Scientist: The target is large ribosomal subunit protein uL23.

Target sequence: MKDPRDVLKRPVITERSADLMTEKKYTFEVDVRANKTEVKDAVESIFGVKVDKVNIMNYKGKSKRVGRYTGMTSRRRKAIVKLTADSKEIEIFEA

Starting minibinder: SELERLIRMVARIMKKYRKAIRHFKRMIASRRTSRRDRRIARYLLDIIQGLNQYTVIAYRRLLRRAGFSPAEIEALLAESIDND

The two are predicted to dock like this:
């Protein structure tokens, strides 16, 4: 099983993603190879919550010019994770 | 009302996140924390700091919808920090 911390990278912070929090939806950048099951397992493992569903969004790299060179920016994968109605909110508790 | 319920929910979450941030910062600073545990704490701190930014944004937006002035909103945010 892939380390959850390698799957779940960081929250995506926008006005839209903040609005979704009140609907028990959280938006994270995830590993580009992560599938829905891996994201669900990672969120549940790290936060001790119950995930209802995961929506994956892929963002292609973009052509970028740096001096005389043209290259591609990295691909990004984001996930919107909806918690079940009976789940607690995301709370991080470590001993 | 629903708006008031959401405001209380977000305030509760924000308080919990601020507590967690203090906890992880203490862990990272402590010489007694193992290298492994410090690495994990840095990861979780980064995550929770991002989630805290969510809650601050959401709190401001809900308070604006409830009719609070900018000055009142900042006072309520400062109060949340002090109650941690």
């Amino acid at each position: 099983m892939k380390d959850p911390r390698d799957v779940l990278k960081r929250p995506v912070i926008t006005e839209r993603s903040a609005d979704l929090m009140t609907e028990k939806k959280y938006t994270f950048e995830v590993d580009v190879r992560a599938n829905k099951t891996e994201v669900k397992d990672a969120v549940e493992s790290i936060f001790g919550v119950k995930v209802d569903k995961v929506n994956i969004m892929n963002y292609k790299g973009k052509s970028k010019r740096v001096g005389r060179y043209t290259g591609m920016t990295s691909r990004r994968r984001k996930a919107i994770v909806k918690l079940t109605a009976d789940s607690k909110e995301i709370e991080i508790f470590e001993a | 009302s629903e708006l008031e319920r959401l405001i209380r929910m977000v305030a509760r979450i924000m308080k919990k996140y601020r507590k967690a941030i203090r906890h992880f910062k203490r862990m990272i600073a402590s010489r007694r924390t193992s290298r492994r545990d410090r690495r994990i704490a840095r990861y979780l701190l980064d995550i929770i700091q991002g989630l805290n930014q969510y809650t601050v944004i959401a709190y401001r937006r809900l308070l604006r919808r409830a009719g609070f002035s900018p000055a009142e909103i900042e006072a309520l945010l400062a109060e949340s920090i002090d109650n941690d």

Every structure and every effect on binding discussed here is computed, not measured.

The first mutant is L62F, in the binder's second helix, where leucine only grazes target T22. What happens?

Colleague: It is a poorer predicted binder than the start, which remains our reference, the best design so far. No reliable pose emerges, so contacts cannot explain the result.

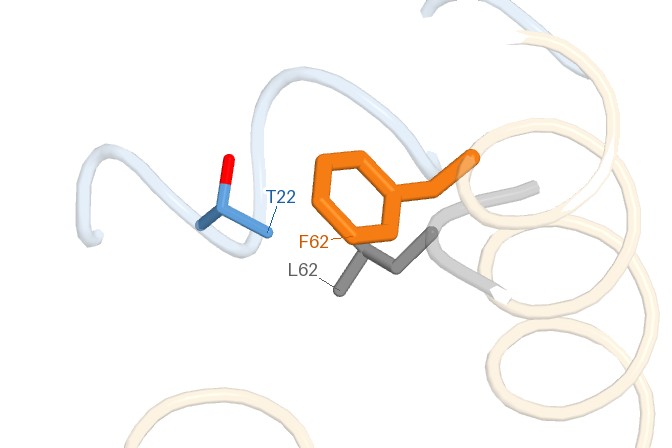
L62F is overlaid on the reference pose near target T22, with the old side chain gray, the new one orange and target residues blue. Throughout, dashed lines are the polar contacts of just the one model drawn; some don't hold up in repeat predictions, and the text doesn't count them.

Scientist: In the same helix, I47 rests against target P11, F47 and I92. What about I47M?

Colleague: That is superior by the score and becomes the reference. Methionine keeps those partners and adds target L8, R10 and F28, probably because its longer, flexible chain reaches further into this largely nonpolar patch. Binder L6 also picks up target T22, and binder L51 meets target F47.

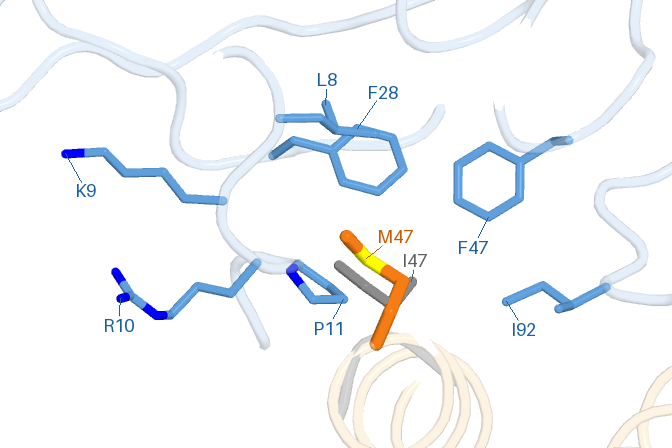
I47M is shown among target L8, R10, P11, F28, F47 and I92.

Scientist: Binder L62 now lies against target T22. How does L62D fare?

Colleague: It is a far poorer predicted binder, with no trustworthy placement. Aspartate removes nonpolar surface and may be repelled by target D19. Since phenylalanine also loses ground, both shape and chemistry may matter here.

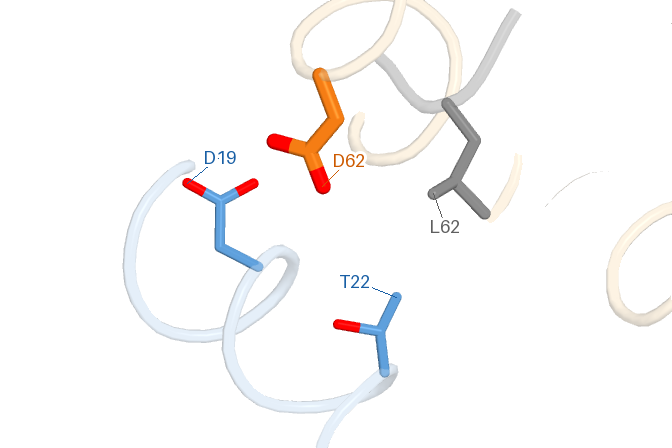
L62D is overlaid on the reference pose beside target D19 and T22.

Scientist: In the first helix, I13 touches target M21 and E89. What does I13M do?

Colleague: The score is essentially unchanged, so the reference keeps isoleucine. Methionine contacts target E89 but not M21, and one nonpolar chain seems to serve about as well as the other.

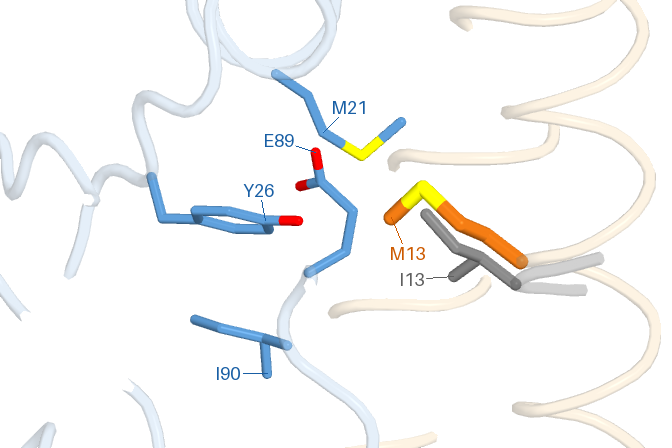
I13M appears with target M21, Y26, E89 and I90.

Scientist: Next come M27R in the first helix and L44V in the second. The methionine contacts target A95, and the leucine target I92.

Colleague: Together they are inferior by the score. Arginine finds no lasting partner, and the shorter valine hardly reaches target I92. Lost nonpolar packing is the likely cause, though the effects of the two substitutions cannot be separated.

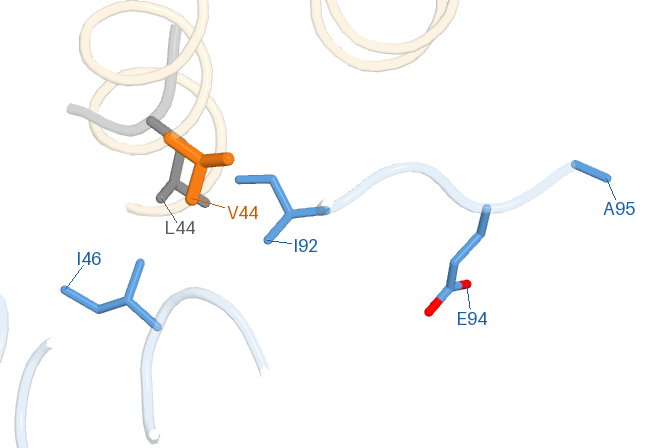
L44V is shown near target I46, I92, E94 and A95.

Scientist: Y54, in the second helix, sits against target P11, S17 and A18 and hydrogen bonds to the backbone of target V12 and T27. And with Y54H?

Colleague: We get a much poorer predicted binder, whose pose is uncertain. Histidine is smaller and more polar, and may cover this patch's nonpolar surface badly.

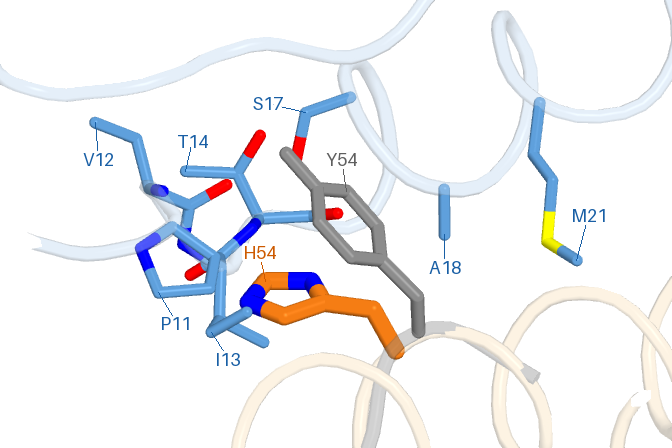
Y54H is overlaid on the reference pose among target P11, V12, I13, S17 and A18.

Scientist: A20, in the first helix, has no consistent contact with the target. What comes of A20F?

Colleague: The mutant is inferior by the score. The ring does reach target F93, so contacts alone don't explain the drop. Its bulk may be hard to accommodate beside the target's terminal loop.

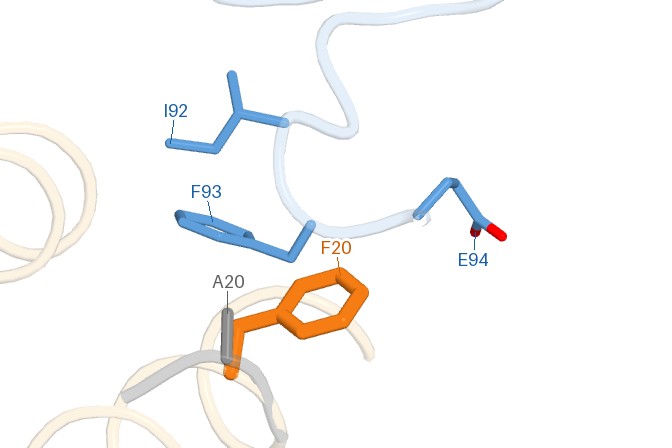
A20F appears beside target I92, F93 and E94.

Scientist: Back to binder Y54, with its backbone hydrogen bonds and its packing against target P11, S17 and A18. How does Y54I compare?

Colleague: It is a far better predicted binder and takes over as the reference. Isoleucine nestles against target V12, I13 and A18. Its side chain cannot make those hydrogen bonds, which suggests that a close hydrophobic fit is worth more here.

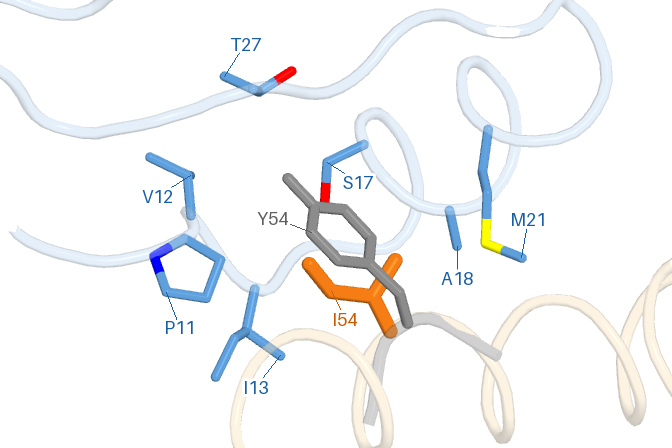
Y54I is shown with target P11, V12, I13, S17, A18 and T27.

Scientist: Now V10Y with Y17L, both in the first helix. The valine touches target M21, while the original tyrosine leans on target I90 and hydrogen bonds to its backbone.

Colleague: By the score, that pair is far inferior. Binder Y10 contacts target M21 and bonds to the backbone of target M21 and T22, but binder L17 meets target I92 and lacks the bond to I90. Target M21 also trades binder T55 for I54. Losing the tyrosine anchor may be costly, or the new ring may crowd its site; this mutant cannot tell us which.

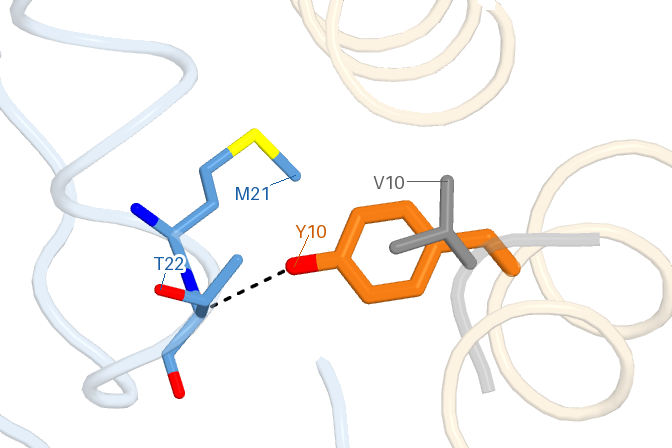
V10Y appears next to target M21 and T22.

Scientist: What about I13M on the current reference, where isoleucine still touches target M21 and E89?

Colleague: It comes out about level and is not kept. Methionine retains both partners, and binder I54 gains target M21. The exchange again looks conservative.

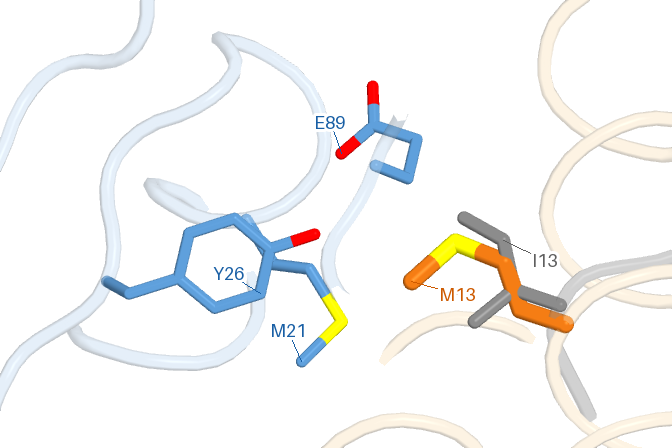
I13M is shown against target M21, Y26 and E89.

Scientist: I48, in the second helix, contacts target I92. What is the effect of I48S?

Colleague: Predicted binding hardly moves, and the reference stands. Serine only brushes target I92, while binder M47 loses target R10 and binder L51 loses target F28. Apparently this position needs little bulk.

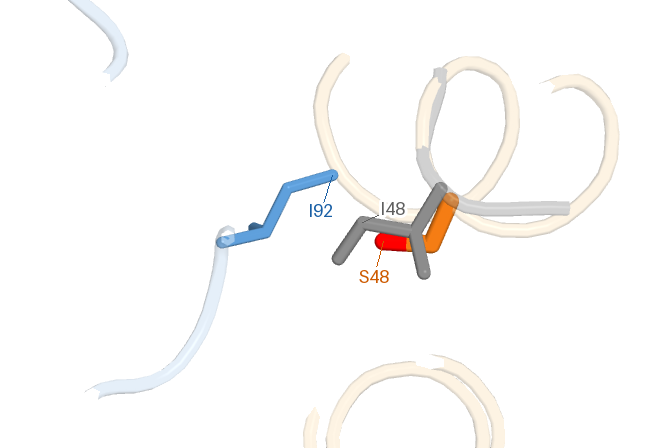
I48S appears beside target I92.

Scientist: K16, in the first helix, lies along target E91 and forms a salt bridge with it. How does K16N do?

Colleague: It makes a far poorer predicted binder. Asparagine scarcely reaches target E91. Being short and neutral, it cannot replace the charge pair, which probably accounts for the loss.

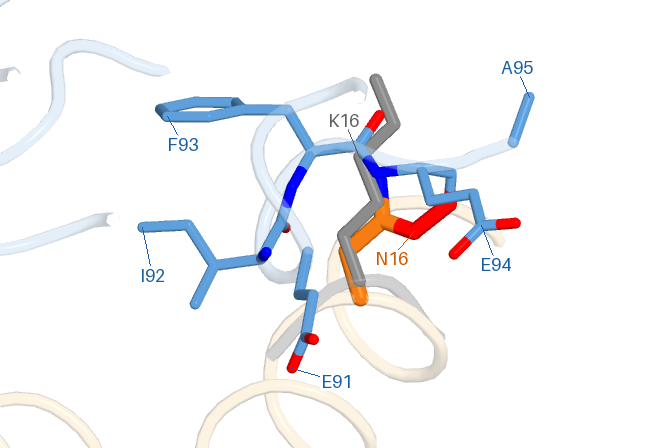
K16N is shown near target E91, I92 and F93, with the old binder overlaid on the new pose.

Scientist: Take L6V with I54E. The leucine, in the first helix, just skims target T22, and the isoleucine contacts target V12, I13 and A18.

Colleague: That mutant is greatly inferior by the score and has no dependable pose. I suspect the cost of putting a charge against nonpolar residues, but neither substitution is tested alone.

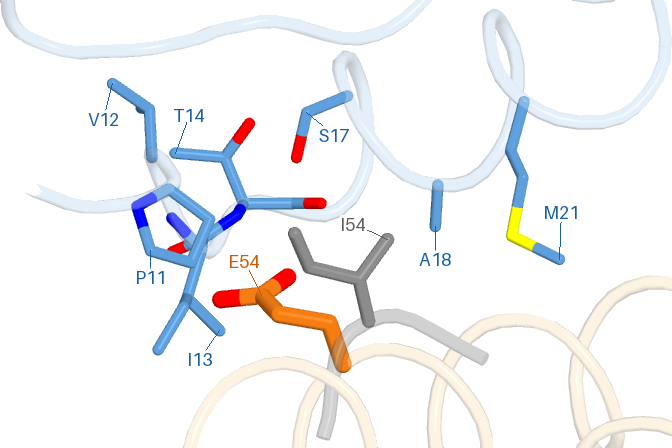
I54E is overlaid on the reference pose among target V12, I13, A18 and M21.

Scientist: F24, in the first helix, touches target I92 and F93. What does F24M give?

Colleague: A comparable predicted binder, so phenylalanine stays. Methionine keeps only a faint contact with target I92, suggesting that the ring's packing is not essential.

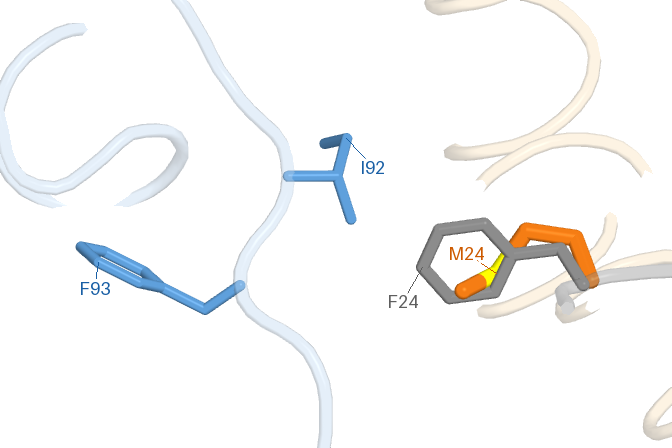
F24M appears with target I92 and F93.

Scientist: T55, in the second helix, rests on target M21. And T55A?

Colleague: It is a better predicted binder, and the substitution is carried forward. Alanine still touches target M21, and binder I48 gains target F93. Alanine favors a helix and puts no hydroxyl beside the methionine, either of which could help.

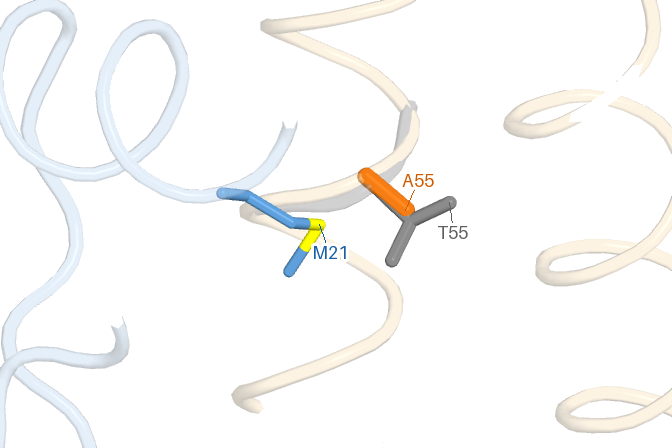
T55A is shown beside target M21.

Scientist: In this reference, binder I13 contacts target E89 and binder I48 contacts target F93. What happens with I13M and I48S together?

Colleague: The combination is superior by the score and becomes the reference. Binder M13 spans target M21, Y26 and E89, while S48 only grazes target I92. Binder A20 and F24 gain target I92, and binder H23 gains target E94. Meanwhile binder F24 loses target F93, and binder M47 loses target R10.

Each substitution alone makes little difference in the backgrounds without T55A. Together they may let the first helix settle differently against the target's terminal loop, but neither can take the credit, and A55 may play a part.

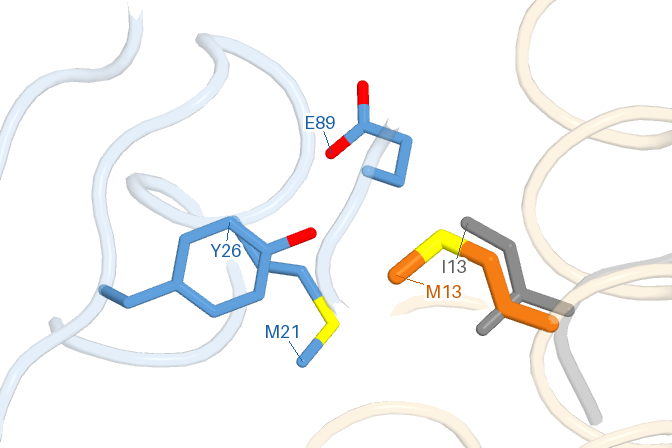
I13M appears among target M21, Y26 and E89.

Scientist: Binder I54 now touches target V12, I13, A18 and M21. What about I54K?

Colleague: It is a much poorer predicted binder and cannot be placed with confidence. Taken with the histidine and glutamate mutants, this suggests a site that disfavors strongly polar side chains, whatever their charge.

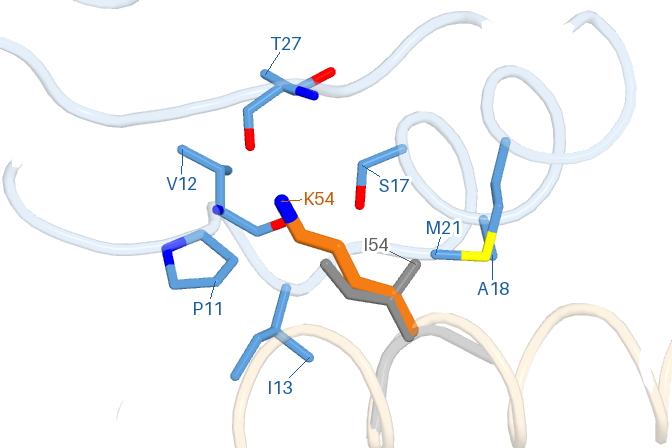
I54K is overlaid on the reference pose near target V12, I13, A18 and M21.

Scientist: Y43, in the second helix, contacts target R5 and I46 and hydrogen bonds to the backbone of target L8. How does Y43F fare?

Colleague: The score puts it far below the reference. The pose shifts, and the ring lies among target L8, K9, R10, P11, F28 and F47. Binder K16 and Y17 gain target F93, and binder R39 gains target R5, but binder L6, M9 and M13 lose target T22, E89 and M21, respectively. Only a hydroxyl is removed, so its hydrogen bond probably helps hold the binder in register.

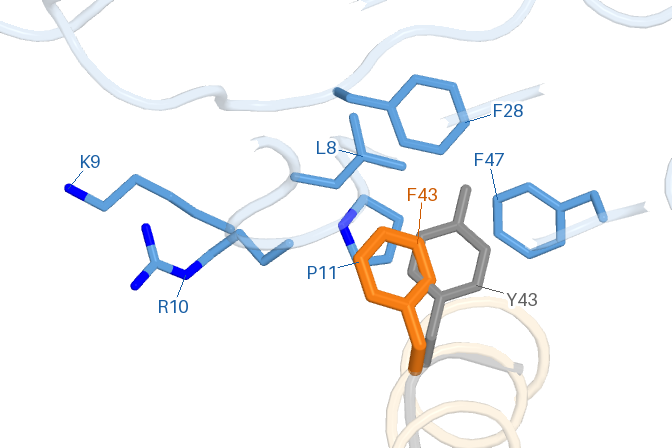
Y43F is shown with target L8, K9, R10, P11, F28 and F47, with the old binder overlaid on the new pose.

Scientist: Which design comes out best overall?

Colleague: The one carrying I13M, I47M, I48S, Y54I and T55A. It is a far better predicted binder than the start, and its interface is modelled with confidence.

Its sequence is: SELERLIRMVARMMKKYRKAIRHFKRMIASRRTSRRDRRIARYLLDMSQGLNQIAVIAYRRLLRRAGFSPAEIEALLAESIDND

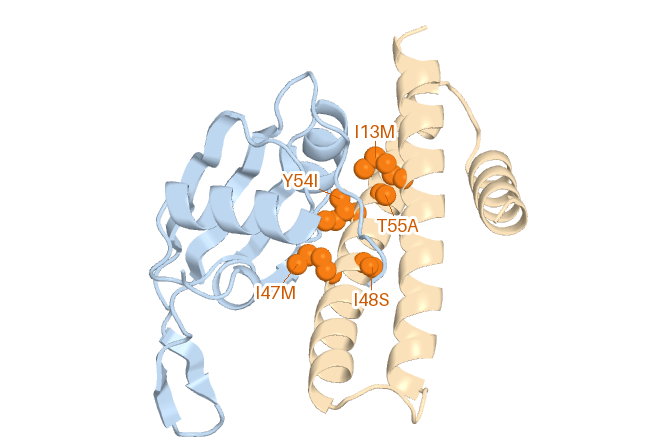
The whole final complex shows the target in pale blue and the binder in pale orange, with side chains that differ from the start as orange spheres.

Scientist: So what does this target want from a binder?

Colleague: The predictions favor a well-fitted nonpolar core on the binder's second helix. That means isoleucine at 54 against target V12, I13, A18 and M21, methionine at 47 reaching target L8, P11, F28, F47 and I92, and alanine over threonine at 55. Methionine at 13 and serine at 48 are favored as a pair in that setting.

Around the core, they favor specific polar anchors: binder K16 paired with target E91, and binder Y43 bonded to the backbone of target L8. Binder Y17, M27 and L44 also look worth keeping, though that evidence comes from double substitutions. Binder R61 forms modelled salt bridges with target E15 and D19, but no mutant tests it.

They disfavor histidine or a charge at binder position 54, aspartate or phenylalanine at 62, and a bulky ring at 20. As A20F and Y43F show, a side chain can touch more of the target and still give a poorer predicted binder.